Scientist: The target is a putative adenine methyltransferase from Rhodoferax antarcticus: MQASESPSSTSTQNQPAALVNQAPEAIKKAALSTTRRHAECIATAAKRLSDLREAWLNPPEWTHRVPEVVPLGMTTSPYPDRIEPRPGIREADFKALQKRTLTNLYNLRPAWLTMAHQQLDLAVANAYGWADYSPAMPDDEVLKRLLAMNLAHSVTISGQLEPQKP

The starting minibinder is: NEFLTIYLFAFFALHYFFGEDEEEEKDPELLEALKGEMKNAKKFFGDEMDDIEVGDDEESFKKFFDFMTKKLEEKVKQ

The two are predicted to dock like this:
């Protein structure tokens, strides 16, 4: 049984026998490489959403970073900086900052938040292979599909295409 | 809708990290993104997640996976 890598020459579509000769490890390796590309795209979209949320929650005009404790034997803290109101912040700005909460952000739901969520959701849906997904798909349908896939995944992952398993 | 992204992303990331045993290294950027969304999930779900620590150990992720699975099942049943 061949257990070798799946060469990129799977693009040599004139060779049906090459597809038959692919070992399960080669199929898994190709699938993992594709999943890694999706994971990178998803991580990028997630970081963008996180950065945009952070900028709204902790606007740089009202906040500053405060270093955490540096443990013995280190030159910098391994912990993230704390975010605190700037010294001398005006009272009106401090009160506005106190309202910059996650709950208030999601009640407000500005367009940039909606777009960042949509881009992350699209990246995940693409990784799942949902070619028919769009932001217009009802949430209930998305959640039902996700649940069905998770149930099938937990049952079929170990047996996914046993001899021809991807 | 505020939870849709958490469901989609968390399940993808958790399946990515805890799927079939794979010797290849995991994407560190995705790991950091997963930890970030676990923190956000704690804000959204509040006290329901008090017992789930945000960490990069398998126990933390497994507890989060089990929690999210329950919430997904509850949500779909409605």

Colleague: All structures and binding effects here are predicted from computer-generated interfaces, not measured.

Scientist: What do F11N, A33V, E37Q and F44K do together? Binder F11 rests on target L146 and N150, A33 grazes A46, E37 forms a salt bridge with R53, and F44 lies against L102 and Y106.

Colleague: Predicted affinity falls sharply from the reference, our best design so far. No reliable pose emerges. Replacing both aromatic rings with polar groups may remove too much hydrophobic surface.

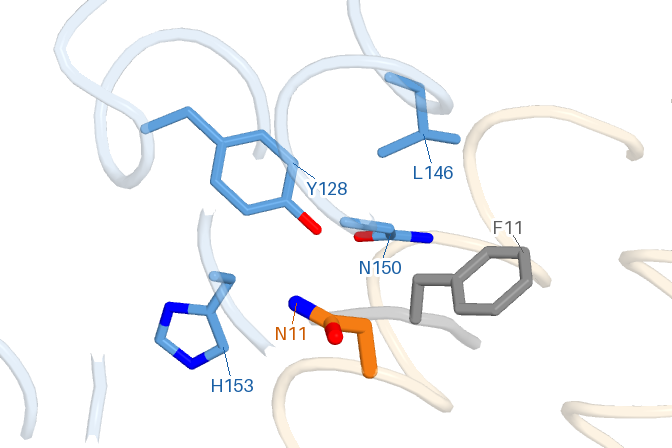
F11N overlaid on the reference pose near target L146 and N150, with the old side chain gray, the new orange and target residues blue. Throughout, dashed lines are the polar contacts of just the one model drawn; the discussion ignores those that don't recur across predictions.

Scientist: And L8M with K62A? Binder L8 nestles among target D121, V124, W130 and V142; K62 has no lasting contact.

Colleague: That variant ranks lower. M8 trades W130 for target A125, L146 and a backbone hydrogen bond to Y128, while binder F11 loses L146. The contacts don't reveal which substitution is responsible.

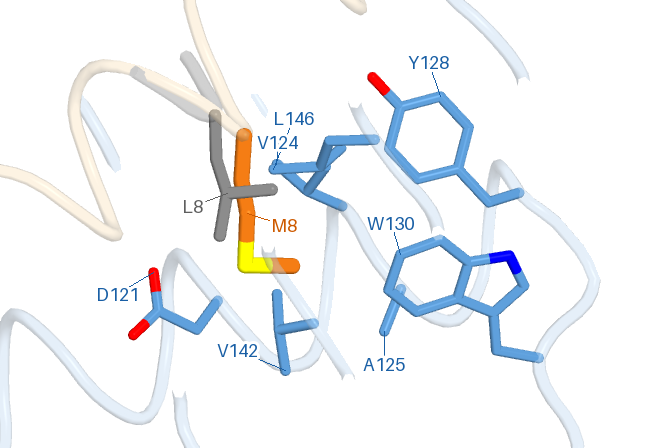
L8M among target V124, A125, W130 and V142.

Scientist: What about F9Y and K43S? Binder F9 covers target I42, A46 and L120, and K43 leans on L102.

Colleague: A large predicted loss, with the binding mode uncertain. Tyrosine's hydroxyl may lack a partner on that nonpolar patch, though K43S could contribute.

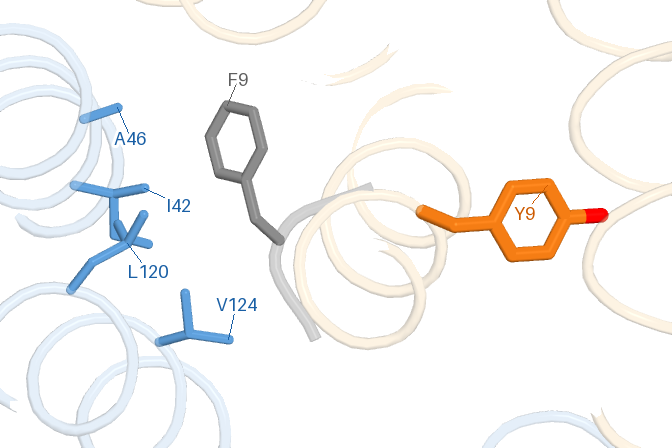
F9Y overlaid on the reference pose near target I42, A46 and L120.

Scientist: Suppose we combine N1Q, H15Q, L30E and E37M. Binder N1 and H15 hydrogen-bond to target D139 and N150 respectively, H15 also touches H153, L30 meets A39 and A43, and E37 pairs with R53.

Colleague: Predicted affinity is essentially unchanged, so the reference stays. The pose shifts, losing both hydrogen bonds and the salt bridge, while binder L8 gains contact with target Y128 and L146. Those polar links seem dispensable, or the new packing compensates.

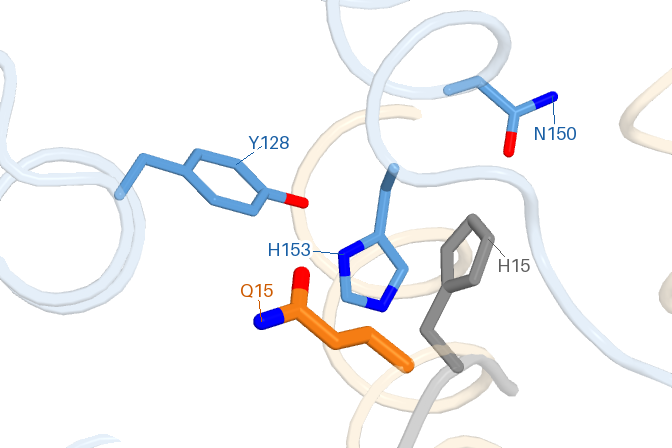
H15Q beside target N150 and H153.

Scientist: How about T5S, L8R, E37Q and F44K? Binder T5 hydrogen-bonds to target H117 and D121 and touches L120, L8 sits by V124 and V142, E37 pairs with R53, and F44 covers L102 and Y106.

Colleague: They are predicted to impair binding severely, and the binder cannot be placed reliably. Arginine probably fits poorly in the largely hydrophobic pocket around binder position 8, but losing F44 may also matter.

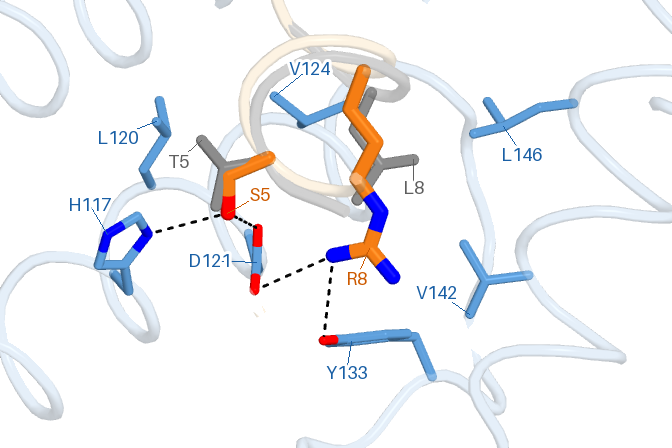
L8R and T5S near target H117, D121, V124 and V142.

Scientist: What does L30Q do alone, where the binder's leucine meets target A39 and A43?

Colleague: It ranks far lower, without a trustworthy pose. Polarity alone is a poor explanation, since glutamate was tolerated here alongside other substitutions. The cause remains unclear.

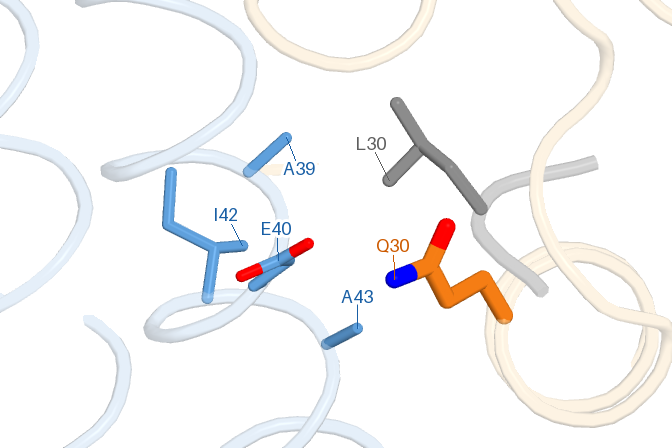
L30Q near target A39 and A43.

Scientist: And F11Q with E37K, changing the binder's ring on target L146 and N150 and its salt bridge to R53?

Colleague: Predicted affinity decreases steeply, and the pose is unresolved. Glutamine offers less nonpolar surface, and lysine might repel R53; either could be responsible.

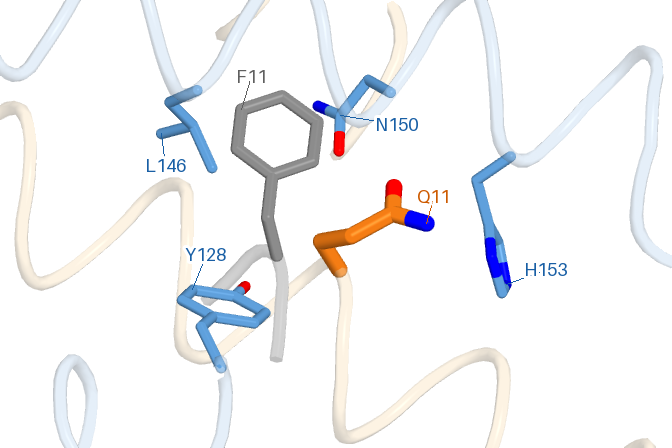
F11Q overlaid on the reference pose near target L146 and N150.

Scientist: What about T5L and F12E? Binder T5 bonds to target H117 and D121. F12 lies among A39, I42, A127 and Y128, with a backbone hydrogen bond to Y128.

Colleague: The predicted loss is large, with no dependable placement. Leucine cannot make threonine's side-chain hydrogen bonds, and glutamate would probably bury a charge among nonpolar groups.

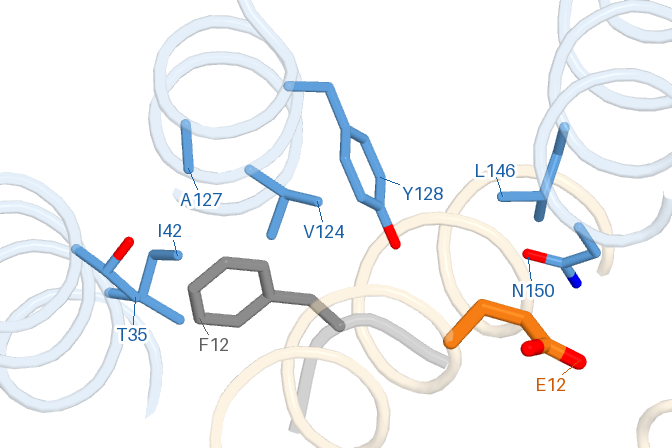
F12E overlaid on the reference pose near target I42, A127 and Y128.

Scientist: How do E22L and L72T fare? Binder E22 has no stable partner, while L72 spans target L143, L146 and L147.

Colleague: The pair is predicted to impair binding. L22 only brushes target L32, and T72 loses L146. Threonine may cover those leucines less well, and it is less suited to a helix.

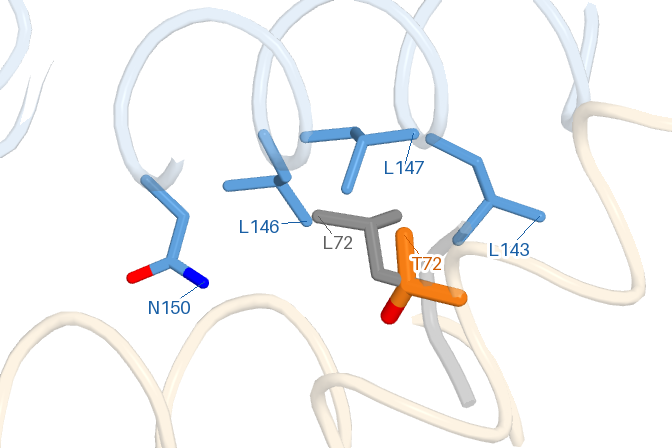
L72T facing target L143, L146 and L147.

Scientist: Consider E2F, T5S, E32D and E53D. Binder E2 touches target Y106, T5 contacts H117, L120 and D121, and neither E32 nor E53 holds a contact.

Colleague: Predicted affinity increases, and all four enter the reference. F2 stays against Y106, and S5 keeps both hydrogen bonds but releases L120. Binder Y7 and L8 reach target L146, as L72 loses L146 and L147. A ring may suit Y106 better than a carboxylate, though no substitution is isolated.

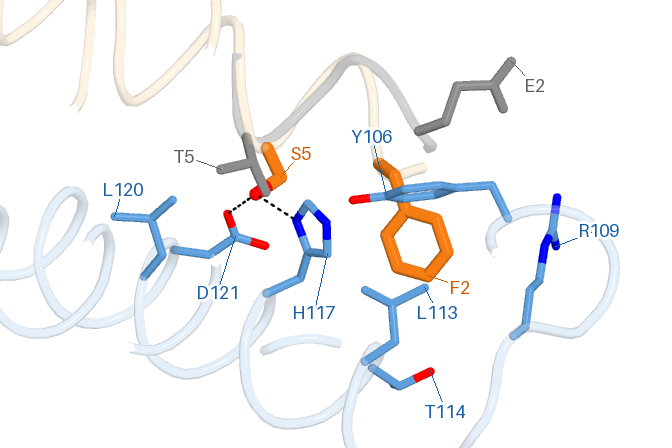
T5S and E2F beside target Y106, H117 and D121.

Scientist: What about L8M alone in this reference? The binder's leucine touches target D121, V124, W130, V142 and L146.

Colleague: It is predicted to improve binding and is kept. M8 again exchanges W130 for A125 and a backbone hydrogen bond to Y128. Flexible methionine may fit the pocket better in this background; the earlier loss could reflect K62A or the different surroundings.

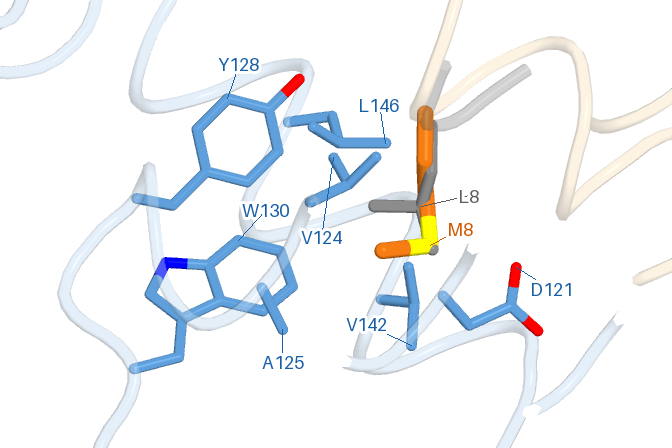
L8M with target V124, A125, Y128 and L146.

Scientist: And N1D, L4F, Y7L and F9Q? Binder N1 hydrogen-bonds to target D139, L4 touches D139 and V142, Y7 meets L146, and F9 covers I42, A46 and L120.

Colleague: This variant ranks much lower. F4 adds target L143 and L7 keeps L146, but D1 brings negative charge near D139, and Q9 only skims the hydrophobic patch. Repulsion and lost packing are both plausible causes.

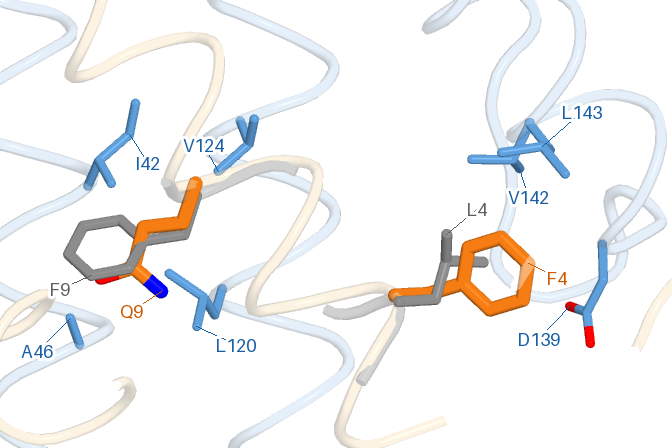
L4F and F9Q near target I42, L120, D139 and V142.

Scientist: What happens with F2Y, F11N, N40L and D56E? Binder F2 lies on target Y106 and H117, F11 on Y128, M149 and N150, and N40 on L102. D56 has no steady partner.

Colleague: Predicted affinity drops heavily. Y2 adds target R109, L40 adds Y106, and N11 hydrogen-bonds to Y128 and N150, while binder F44 loses L102. The new bonds may not repay the loss of F11's ring, though other substitutions share suspicion.

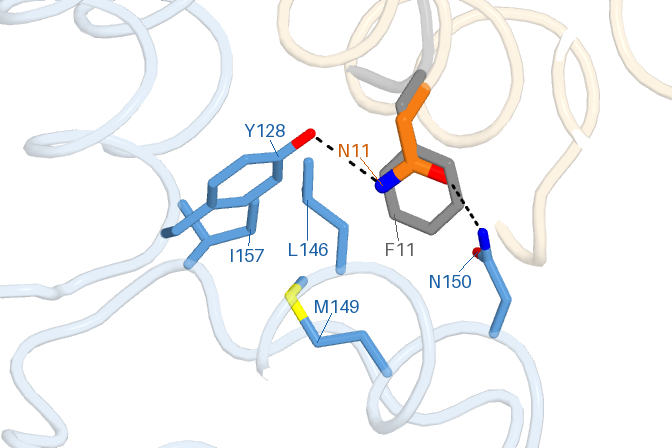
F11N beside target Y128, M149 and N150.

Scientist: How about E24F and T69V? Binder E24 now lacks a persistent contact, and T69 grazes target L147.

Colleague: The result is a predicted loss. F24 reaches target L32 and T35, but V69 has no lasting contact and binder L30 loses I42. Extra hydrophobic contact from the loop apparently isn't enough.

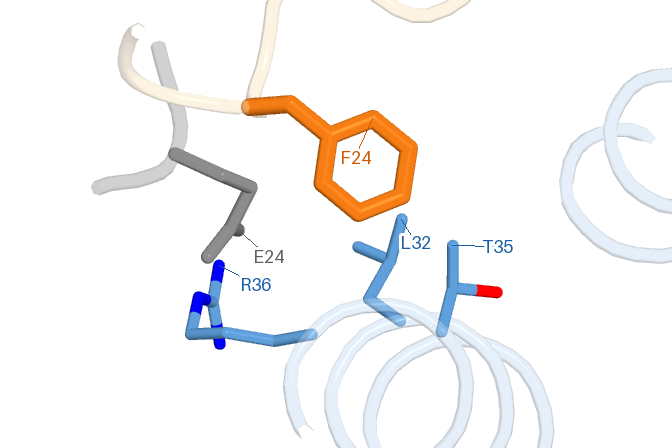
E24F near target L32, T35 and R36.

Scientist: And I6F with F11N? Binder I6 has no stable target contact, while F11 meets target Y128, M149 and N150.

Colleague: Predicted affinity decreases. F6 reaches target Y106 and H117, and N11 hydrogen-bonds to Y128. Every variant making binder position 11 polar has ranked lower, suggesting the ring matters, although none changes it alone.

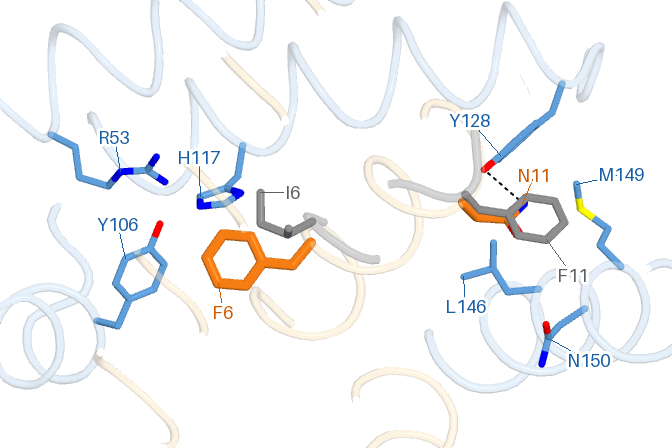
F11N and I6F near target Y106, H117, Y128 and N150.

Scientist: What about I6F with Y7L? Binder I6 still has no partner, and Y7 rests on target L146.

Colleague: That gives a predicted gain, and both are kept. F6 makes no lasting contact and L7 only brushes target L143 and L146. However, the pose shifts: binder F2 gains target R109, L113 and T114, while F11 loses Y128 and M149. The benefit may come indirectly from this repositioning.

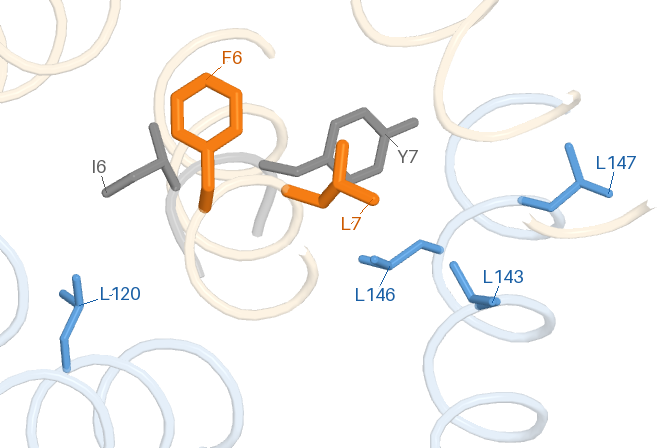
Y7L and I6F near target L120, L143 and L146.

Scientist: Which design ranks highest overall?

Colleague: That last variant, carrying E2F, T5S, I6F, Y7L, L8M, E32D and E53D. It ranks far above the start and has a confidently modelled interface: NFFLSFLMFAFFALHYFFGEDEEEEKDPELLDALKGEMKNAKKFFGDEMDDIDVGDDEESFKKFFDFMTKKLEEKVKQ

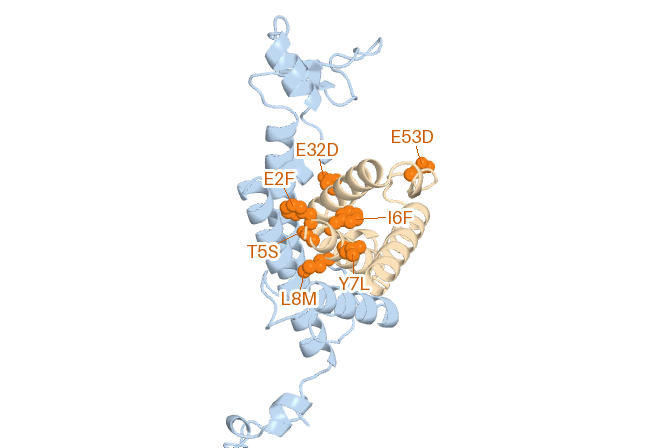
The final complex, with the target pale blue, the binder pale orange and side chains differing from the start as orange spheres.

Scientist: So what does this target want from a binder?

Colleague: The predictions favor a mostly hydrophobic first helix. Binder F2 covers the target's Y106 to H117 region, a small hydroxyl side chain at position 5 bonds to H117 and D121, and M8 fills the pocket by V124 and V142. Phenylalanines at 9, 11 and 12 meet target I42 and L120, N150, and A39 and Y128, respectively. On the other helices, binder F44 covers target L102 and Y106, and L72 covers L143, L146 and L147.

The predictions discourage polar or charged replacements at binder positions 8, 9, 11, 12, 44 and 72, glutamine at 30, and an acid facing target D139. The salt bridge to target R53 appears less important. Most of this comes from combined substitutions; only L30Q and L8M are isolated, and the predicted benefit of M8 may depend on the rest of the binder.